Single and Paired Edits to a Minibinder Against the RNA-Binding Protein Hfq

The target is the RNA-binding protein Hfq, from Acidobacteriota.

Target sequence: MNKPSSGTINIQDPFFYQLRKESKTVHLYLLSGKRLTGVIRRFDRFSVILENHGQEQLVYKHAVASIAPVSAFPDKTQPDEPEI
Starting binder sequence: SSEEDKELVLLALENFTENVLRIAALEKYGGIKATKKAKKMMKRQKRIWVKQMKENGVTKEEIREVKEEMKKKYPHAKKEIDKLFDEIEKAFAN

Predicted starting complex, target first:
């Protein structure tokens, strides 16, 4: 008879859990073709909170085409889209 | 650690597979199309993760294990998963 662990609500995506745990800076490539950069601070089943320069933004997972850690392959030829 | 890096790369393969399946469903049923730029980015990401799998000592058997896990999780998408993993396995062999 197994009970769910207390304090564990939305650990259903080990990839995002690991990225948050390691505080890796990532690029998020959106379906629109835009690129976002930041550290994953929180996530749930549907969304991710990405922090860049002390600013948090909500990104819906369904808008994300792919995710890559910046340290693996620096992408110097394509700067981020500016935030407002 | 190298074992944590290998685990991250295998999780990235799972996440990439899920994104491909979700985008295909959105295009087929949802009236949304990924831009040409987004599709180009996804092709580049596939190559990056294949390279990372090689560098972190992922084996062909481990890639096949992820494929079978994805087919169990998404039984309605077995054909799409087979097609994607045929491409990944071909690129991995190069």

Every structure and every binding outcome described here is computed, not measured.

The first trial makes the edit A38L, near the start of the binder's second helix. For the A38L variant, the predicted binding affinity declines. In the starting design, the binder's A38 rests against the target's L31, a small side chain meeting a greasy one. Leucine is just as greasy but much bulkier, and with it the model no longer places the interface with confidence, so the new contacts cannot be read. A plausible inference is that the space beside L31 suits a small side chain better than a large one. The starting design remains the working design.

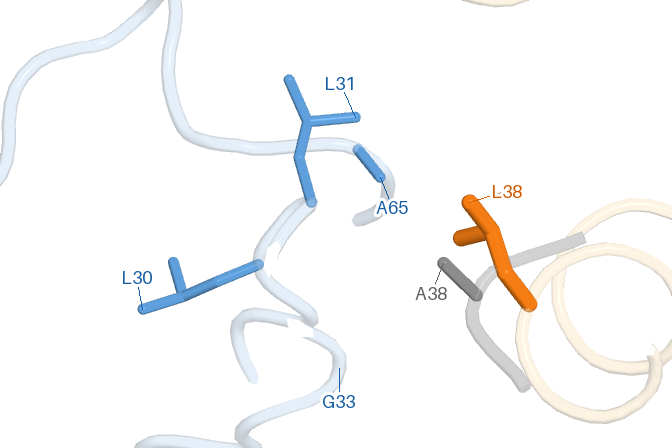
Close-up of A38L, with target residues L30, L31, G33 and A65; the old side chain is gray, the new one orange and the target's residues blue. Only one of the repeated predictions is pictured each time, with dashes for its possible hydrogen bonds; some don't hold up in repeat predictions, and the text doesn't count them.

The second trial makes the edit R44Y, farther along the same helix. The binder bearing R44Y is predicted to underperform the working design. The binder's R44 is positively charged and forms a salt bridge with the target's negatively charged D75. Tyrosine is large and aromatic but carries no charge, so it cannot replace that pairing. Losing the salt bridge probably contributes to the decline, although the variant's own contacts are too uncertain to show what takes its place. R44 stays in the working design.

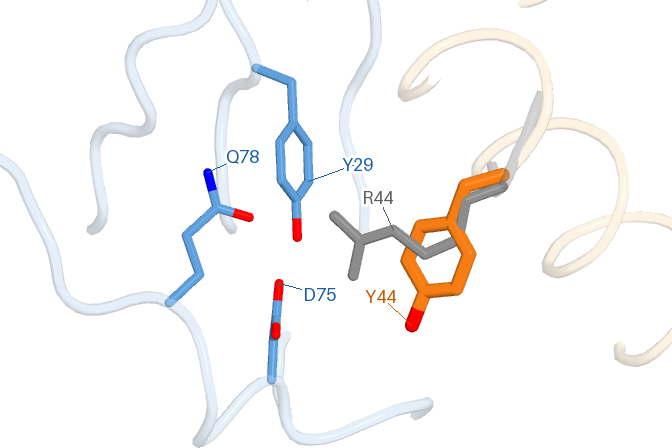
Close-up of R44Y, laid onto the earlier design's pose, with target residues Y29, D75 and Q78.

The third trial makes the edit N15M, in the middle of the binder's first helix. Taken on its own, N15M appears in the predictions to disfavor binding. The binder's N15 lies against the target's F15, an aromatic residue that several side chains of this helix share. Methionine is longer and greasier than asparagine, and might be expected to suit an aromatic neighbor. The model nevertheless gives no reliable placement for it, and the contacts do not explain the result. The working design keeps N15.

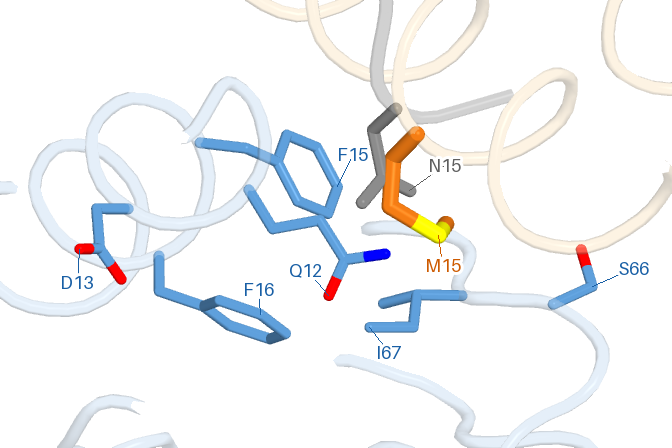
Close-up of N15M, with target residues Q12, D13, F15, F16, S66 and I67.

The fourth trial makes the edit E18Y, one turn further along the first helix. In the E18Y variant, the binder's predicted hold on the target is stronger. The binder's E18 has no lasting contact with the target, whereas Y18 lies against the target's Q12. The likely reason is size: a broad aromatic ring can cover a neighbor that glutamate leaves untouched. The gain comes despite losses elsewhere. N19 gives up a hydrogen bond to the backbone of the target's A65, and Q45 gives up its contacts with Y29 and S66, while T35 adds a bond to the backbone of G33. E18Y is carried forward, and the working design now contains Y18.

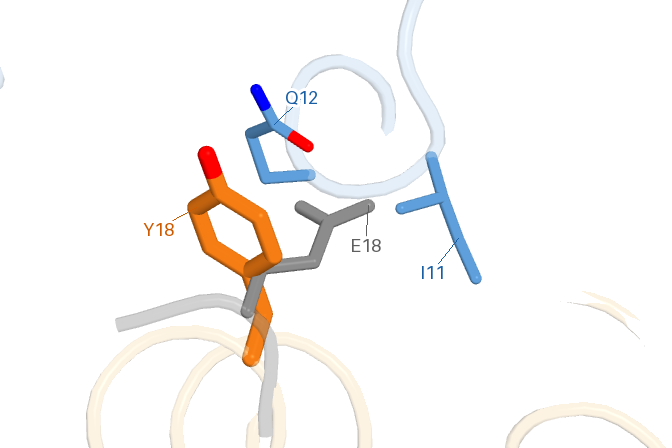
Close-up of E18Y, with target residues I11 and Q12.

The fifth trial makes the edit A38M, returning to the second-helix position beside the target's L31. The A38M variant is predicted to bind the target worse. This time the new side chain can be seen, and M38 still touches L31, as A38 did. The change lies nearby, in the loop before the helix, where the binder's T35 loses its backbone pairing with L31 and its side-chain hydrogen bonds to the backbones of L31 and S32. One inference is that the bulk of methionine disturbs the close approach that T35 needs. A contact can survive an edit while its neighbors pay for it. The working design keeps A38.

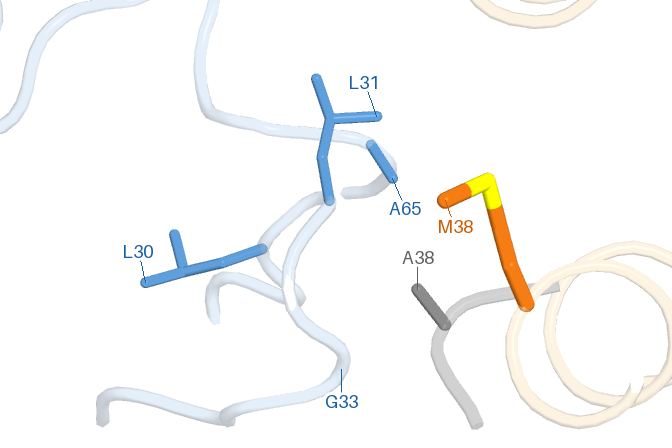
Close-up of A38M, with target residues L30, L31, G33 and A65.

The sixth trial makes the edit M70S, on the binder's third helix. From what the model says, M70S likely has no effect on binding. The binder's M70 only grazes the target's I11, and the shorter, more polar S70 has no steady contact at all. Little was at stake here, which probably explains why so marked a change in chemistry passes almost unnoticed. Elsewhere L8 picks up a contact with the target's L19, while D5 comes near E22, which has the same negative charge. M70 remains in the working design.

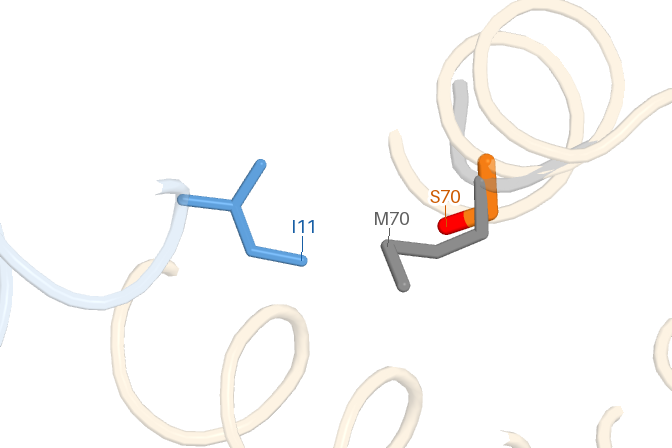
Close-up of M70S, with target residue I11.

The seventh trial makes two edits together, R22E on the first helix and W49L on the second. For the variant carrying both, the predicted binding affinity declines sharply. The binder's R22 reaches the target with its side chain, making hydrogen bonds to the backbones of H62 and V64, and W49 lies against A68, P69 and F73. R22E reverses a charge, and W49L replaces a broad aromatic side chain with a smaller one. Neither new side chain is confidently placed. Losing the arginine's bonds could account for much of the damage, but this trial alone cannot divide the blame between the two edits. Neither is carried forward.

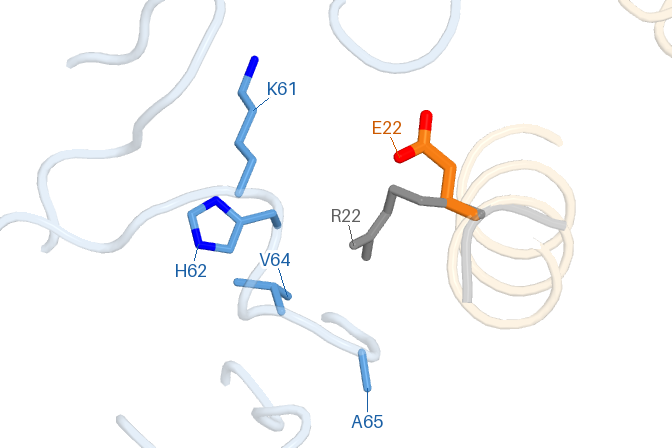
Close-up of R22E, laid onto the earlier design's pose, with target residues K61, H62, V64 and A65.

The eighth trial makes the edit L11I, on the first helix. The binder bearing L11I is predicted to underperform the working design. The binder's L11 touches the target's P14, F15 and Q18. Isoleucine has the same number of atoms and is equally greasy, but its side chain branches closer to the backbone. That difference in shape may be enough to spoil the fit, though the model's uncertainty about the new interface leaves this untested. The working design keeps L11.

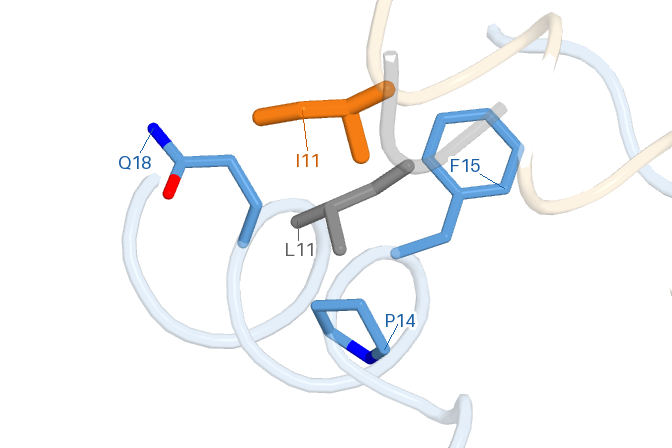
Close-up of L11I, with target residues P14, F15 and Q18.

The ninth trial makes the edit L11H, at the same position. Taken on its own, L11H appears in the predictions to be binding-neutral. H11 still lies against the target's P14 and F15, and it exchanges the leucine's packing on Q18 for a hydrogen bond to that residue. The backbone of the binder's E4 also gains a bond to Q18. Histidine is both aromatic and polar, which may be why it can serve the greasy and the polar neighbors at once. Resemblance to the original residue is therefore a poor guide here, since the closer relative, isoleucine, fares worse. With no clear gain, L11 stays.

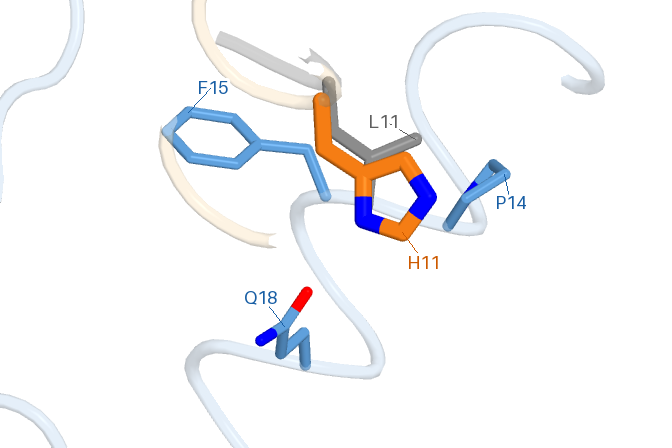
Close-up of L11H, with target residues P14, F15 and Q18.

The tenth trial makes the edit A12R, next along the first helix. In the A12R variant, the binder's predicted hold on the target is much weaker. The binder's A12 is a small side chain resting against the target's F15. Arginine is long and charged, and the model finds no dependable arrangement for it. The simplest inference is that a side chain of this size and charge does not fit where the helix runs close to an aromatic ring. The working design keeps A12.

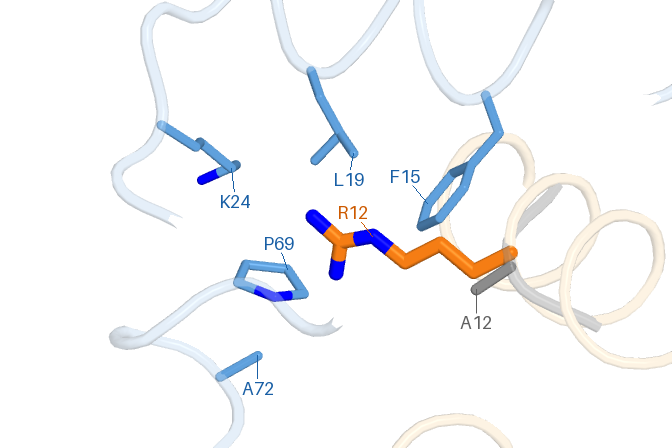
Close-up of A12R, laid onto the earlier design's pose, with target residues F15, L19, K24, P69 and A72.

The eleventh trial makes two edits together, E7K on the first helix and M41N on the second. The variant with both is predicted to bind the target better. The binder's E7 has no steady contact with the target, while K7 lies along Q18. At position 41 the neighbor is unchanged, since M41 and N41 both rest on the target's Y29. Y18 also gains a contact with I11, and N19 regains its hydrogen bond to the backbone of A65. The new contact at position 7 hints that lysine's long side chain helps, but the pair was tested as a pair and neither edit can claim the credit. Both are carried forward, so the working design now has K7, Y18 and N41.

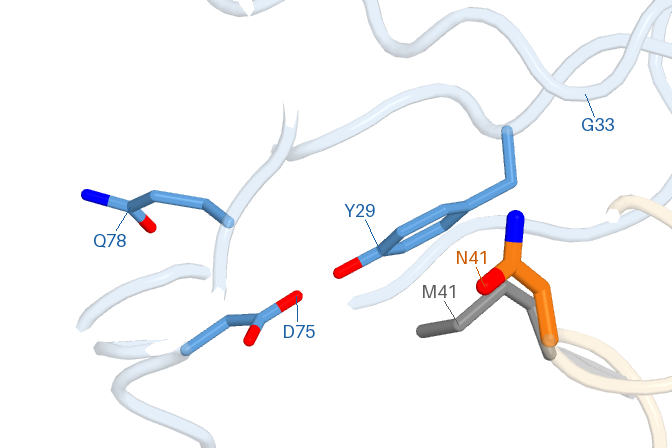
Close-up of M41N, with target residues Y29, G33, D75 and Q78.

The twelfth trial makes the edit N19V, on the first helix. From what the model says, N19V likely diminishes binding, and by a large margin. In the working design, the binder's N19 packs on the target's A65, and its side chain forms hydrogen bonds to Q12 and to the backbone of A65. Valine's side chain cannot form hydrogen bonds, so both would be lost. That is a reasonable part of the explanation but perhaps not all of it, because the bond to A65 was also absent when E18Y improved the design. The variant's own contacts are unclear. N19 stays.

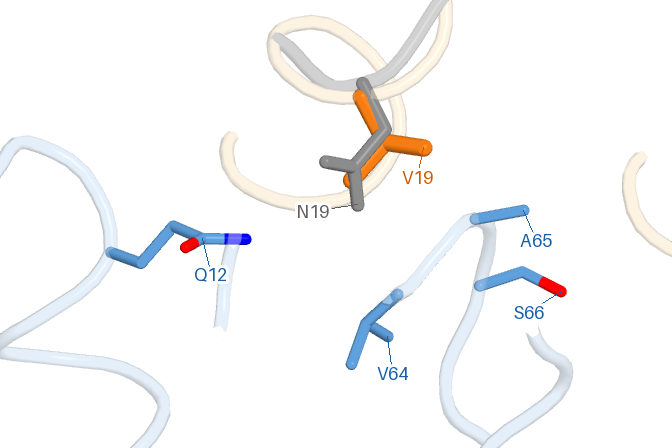
Close-up of N19V, laid onto the earlier design's pose, with target residues Q12, V64, A65 and S66.

The thirteenth trial makes two edits together, A12G on the first helix and K73F on the third. For the variant with both, the predicted binding affinity holds steady. G12 has no side chain to offer and only just reaches the target's F15, while F73 rests on I11 as K73 did. Around them the contacts are reshuffled: N19 loses its bonds to Q12 and the backbone of A65, E4 gains a bond to Q18, and W49 shifts from A68 toward F15. Gains and losses may cancel, but the contacts do not prove it. Neither edit is carried forward.

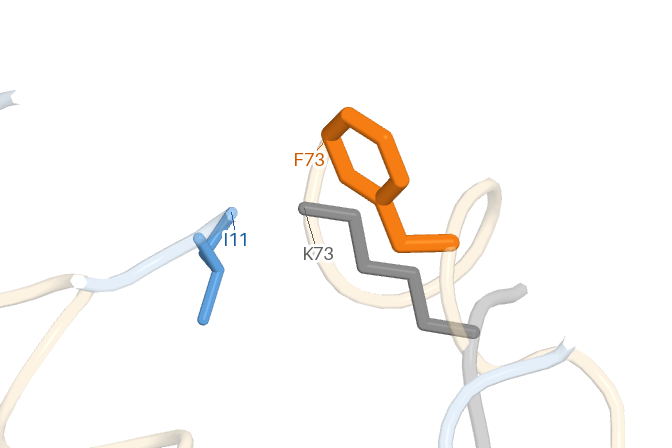
Close-up of K73F, with target residue I11.

The fourteenth trial makes the edit W49L, now without a partner. The binder bearing W49L is predicted to perform like the working design. This is surprising from the contacts, because W49 touches the target's A68, P69 and F73, whereas L49 has no steady contact, and N19 loses its bond to the backbone of A65 as well. The contacts do not explain why so little changes. The result does shed light on the earlier pairing with R22E: if W49L costs little by itself, R22E becomes the likelier source of that large loss, though the surrounding design had changed in between. W49 stays.

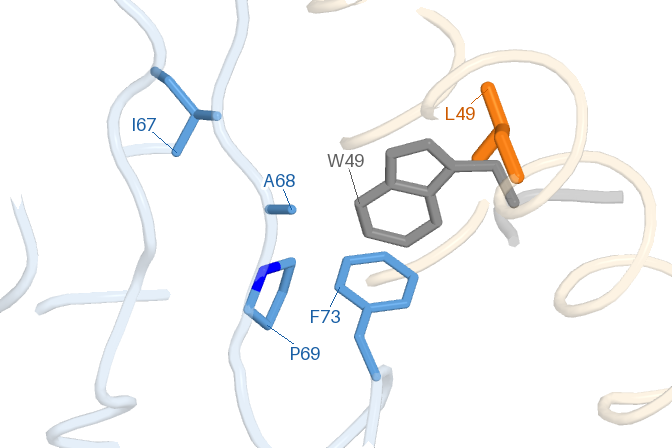
Close-up of W49L, with target residues I67, A68, P69 and F73.

The fifteenth trial makes the edit Q45T, in the middle of the second helix. Taken on its own, Q45T appears in the predictions to favor binding strongly. The binder's Q45 rests on the target's Y29, while T45 turns to different neighbors, forming a hydrogen bond to S66 and packing on S66 and A68. Threonine is smaller than glutamine and has both a hydroxyl and a methyl group, which may suit a spot with one polar and one greasy neighbor. Nearby, I48 moves from F73 to P69, W49 leaves F73 and gains F15, and E4 gains a bond to Q18. N19 again loses its bond to the backbone of A65. Q45T is carried forward, and the working design now has K7, Y18, N41 and T45.

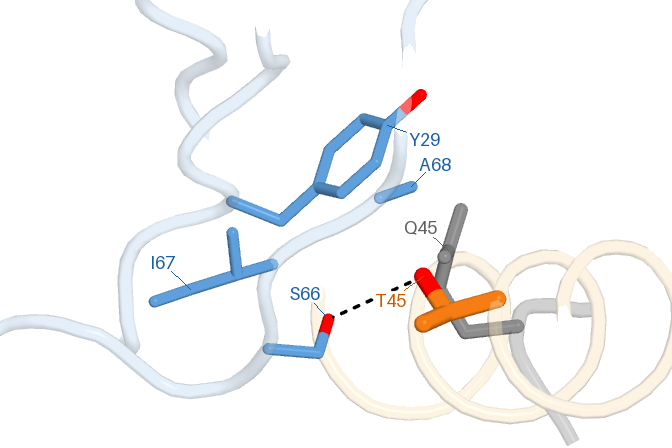
Close-up of Q45T, with target residues Y29, S66, I67 and A68.

The sixteenth trial makes two edits together, A38L on the second helix and K73W on the third. In the variant with both, the binder's predicted hold on the target is about unchanged. L38 makes only loose contact with the target's L30, L31 and A65, and T35 loses its backbone pairing with L31 and its side-chain bonds to the backbones of L31 and S32, much as it did with A38M. W73 leaves I11 and rests on P4. The tryptophan's new contact might offset the losses around T35, but the two edits are not separated here. The working design keeps A38 and K73.

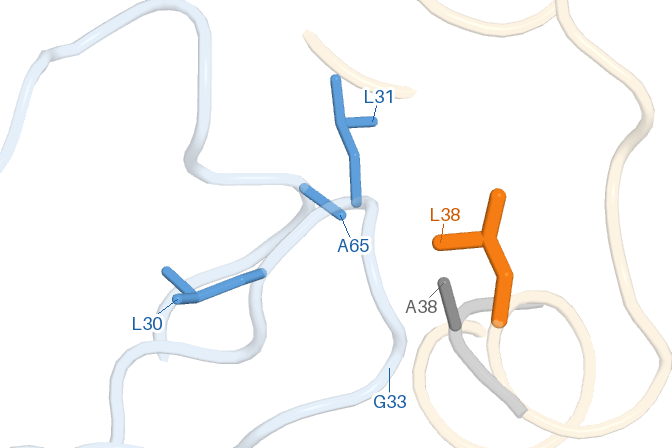
Close-up of A38L, with target residues L30, L31, G33 and A65.

The seventeenth trial makes the edit N41M, restoring the starting residue at that position. The N41M variant is predicted to bind the target about as well. Asparagine and methionine both rest on the target's Y29, and no other contact shifts, which fits the even outcome. It also suggests that M41N added little when it arrived with E7K, leaving E7K as the likelier contributor. That remains an inference, because Q45T had entered the design by then and E7K was never tried alone. N41 stays.

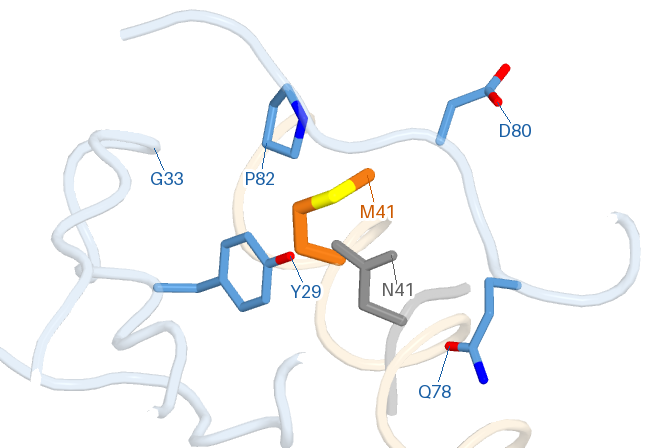
Close-up of N41M, with target residues Y29, G33, Q78, D80 and P82.

The eighteenth trial makes two edits together, R22N on the first helix and A38L on the second. From what the model says, the pair likely diminishes binding, and by a large margin. The binder's R22 loses its side-chain bonds to the backbones of H62 and V64, and the shorter, uncharged N22 has no steady contact with the target. L38 still packs on L31, but T35 loses its backbone pairing with L31 and its side-chain bond to the backbone of L31. L26 gains a contact with L31 as I23 gives one up. Asparagine is probably too short to do arginine's work, yet A38L may share the blame. The working design keeps R22 and A38.

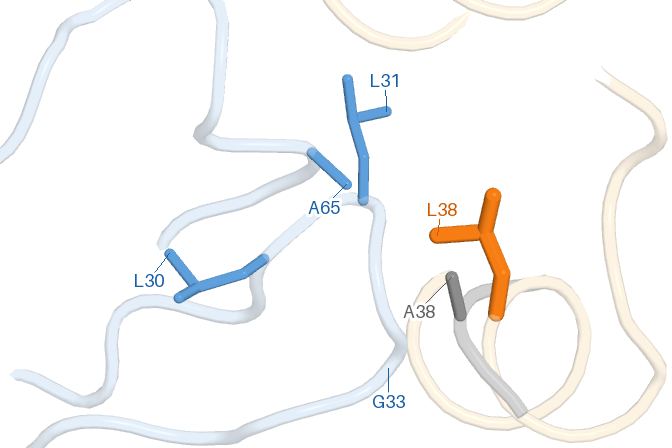
Close-up of A38L, made together with R22N, with target residues L30, L31, G33 and A65.

The nineteenth trial makes the edit L8M, near the start of the first helix. For the L8M variant, the predicted binding affinity holds steady. L8 touches the target's F15, Q18, L19 and K24. M8 keeps Q18, L19 and K24 but exchanges F15 for E22, and M70 gains a contact with I11. Both side chains are greasy and similar in size, which probably explains why one can stand in for the other. L8 stays.

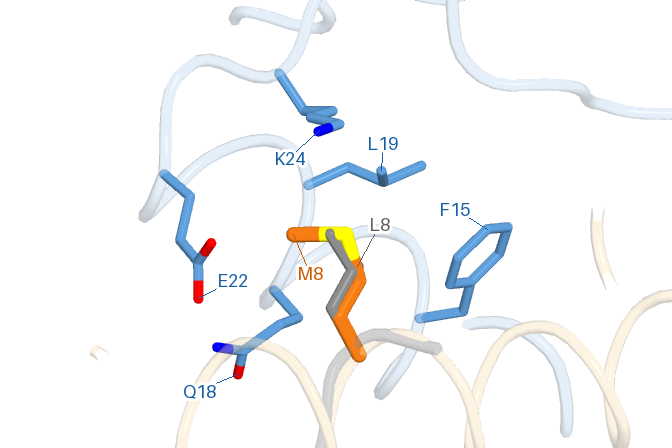
Close-up of L8M, with target residues F15, Q18, L19, E22 and K24.

The best design overall is the one that has stood since Q45T. It differs from the starting binder by four edits, E7K, E18Y, M41N and Q45T, and is predicted to bind far better.

Final binder sequence: SSEEDKKLVLLALENFTYNVLRIAALEKYGGIKATKKAKKNMKRTKRIWVKQMKENGVTKEEIREVKEEMKKKYPHAKKEIDKLFDEIEKAFAN

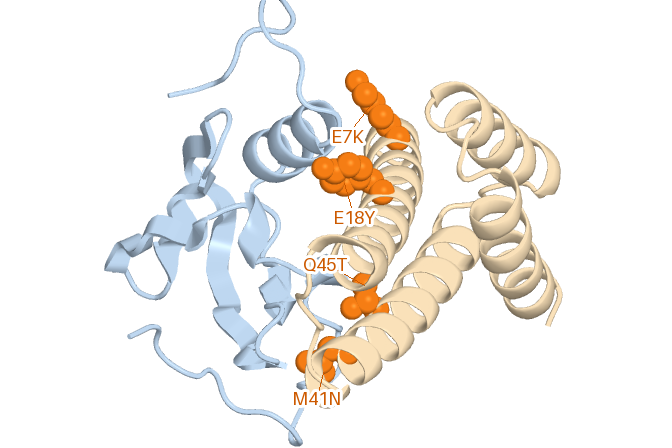
The whole final complex, with the target in pale blue, the binder in pale orange and the side chains that differ from the start as orange spheres.

What this target wants from a binder, so far as the predictions can say, is a first helix laid along its own helix around F15 and Q18, and a second helix reaching its strands near Y29, S66 and A68. On the first helix, position 8 favors a greasy side chain, either leucine or methionine. Position 11 accepts leucine or histidine but not isoleucine. Position 12 should stay small, and a long charged side chain there is best avoided. Asparagine is favored over methionine at position 15 and strongly over valine at position 19, although the contacts do not fully explain either preference. Tyrosine at position 18 helps by covering Q12. Lysine at position 7 probably helps through Q18, but its effect was never isolated.

Position 22 favors arginine, whose side chain can bond to the backbones of H62 and V64. Both replacements came with a second edit, so the case is strong but not closed. T35, in the loop, bonds to the strand at L31, and a small alanine at position 38 seems to protect that arrangement. Larger residues there were unfavorable alone, though leucine paired with K73W was tolerated. Position 44 favors a positive charge facing D75, and position 45 favors the compact, partly polar threonine beside S66 and A68.

Other positions are more forgiving. Asparagine and methionine serve equally at position 41, leucine can replace tryptophan at position 49, and the third helix tolerates change at position 70 and, in paired edits, at position 73. The predictions therefore favor spending effort on the first two helices: fill uncovered spots such as the one beside Q12, match charge and polarity where the target offers them, and avoid bulk where the helices already run close.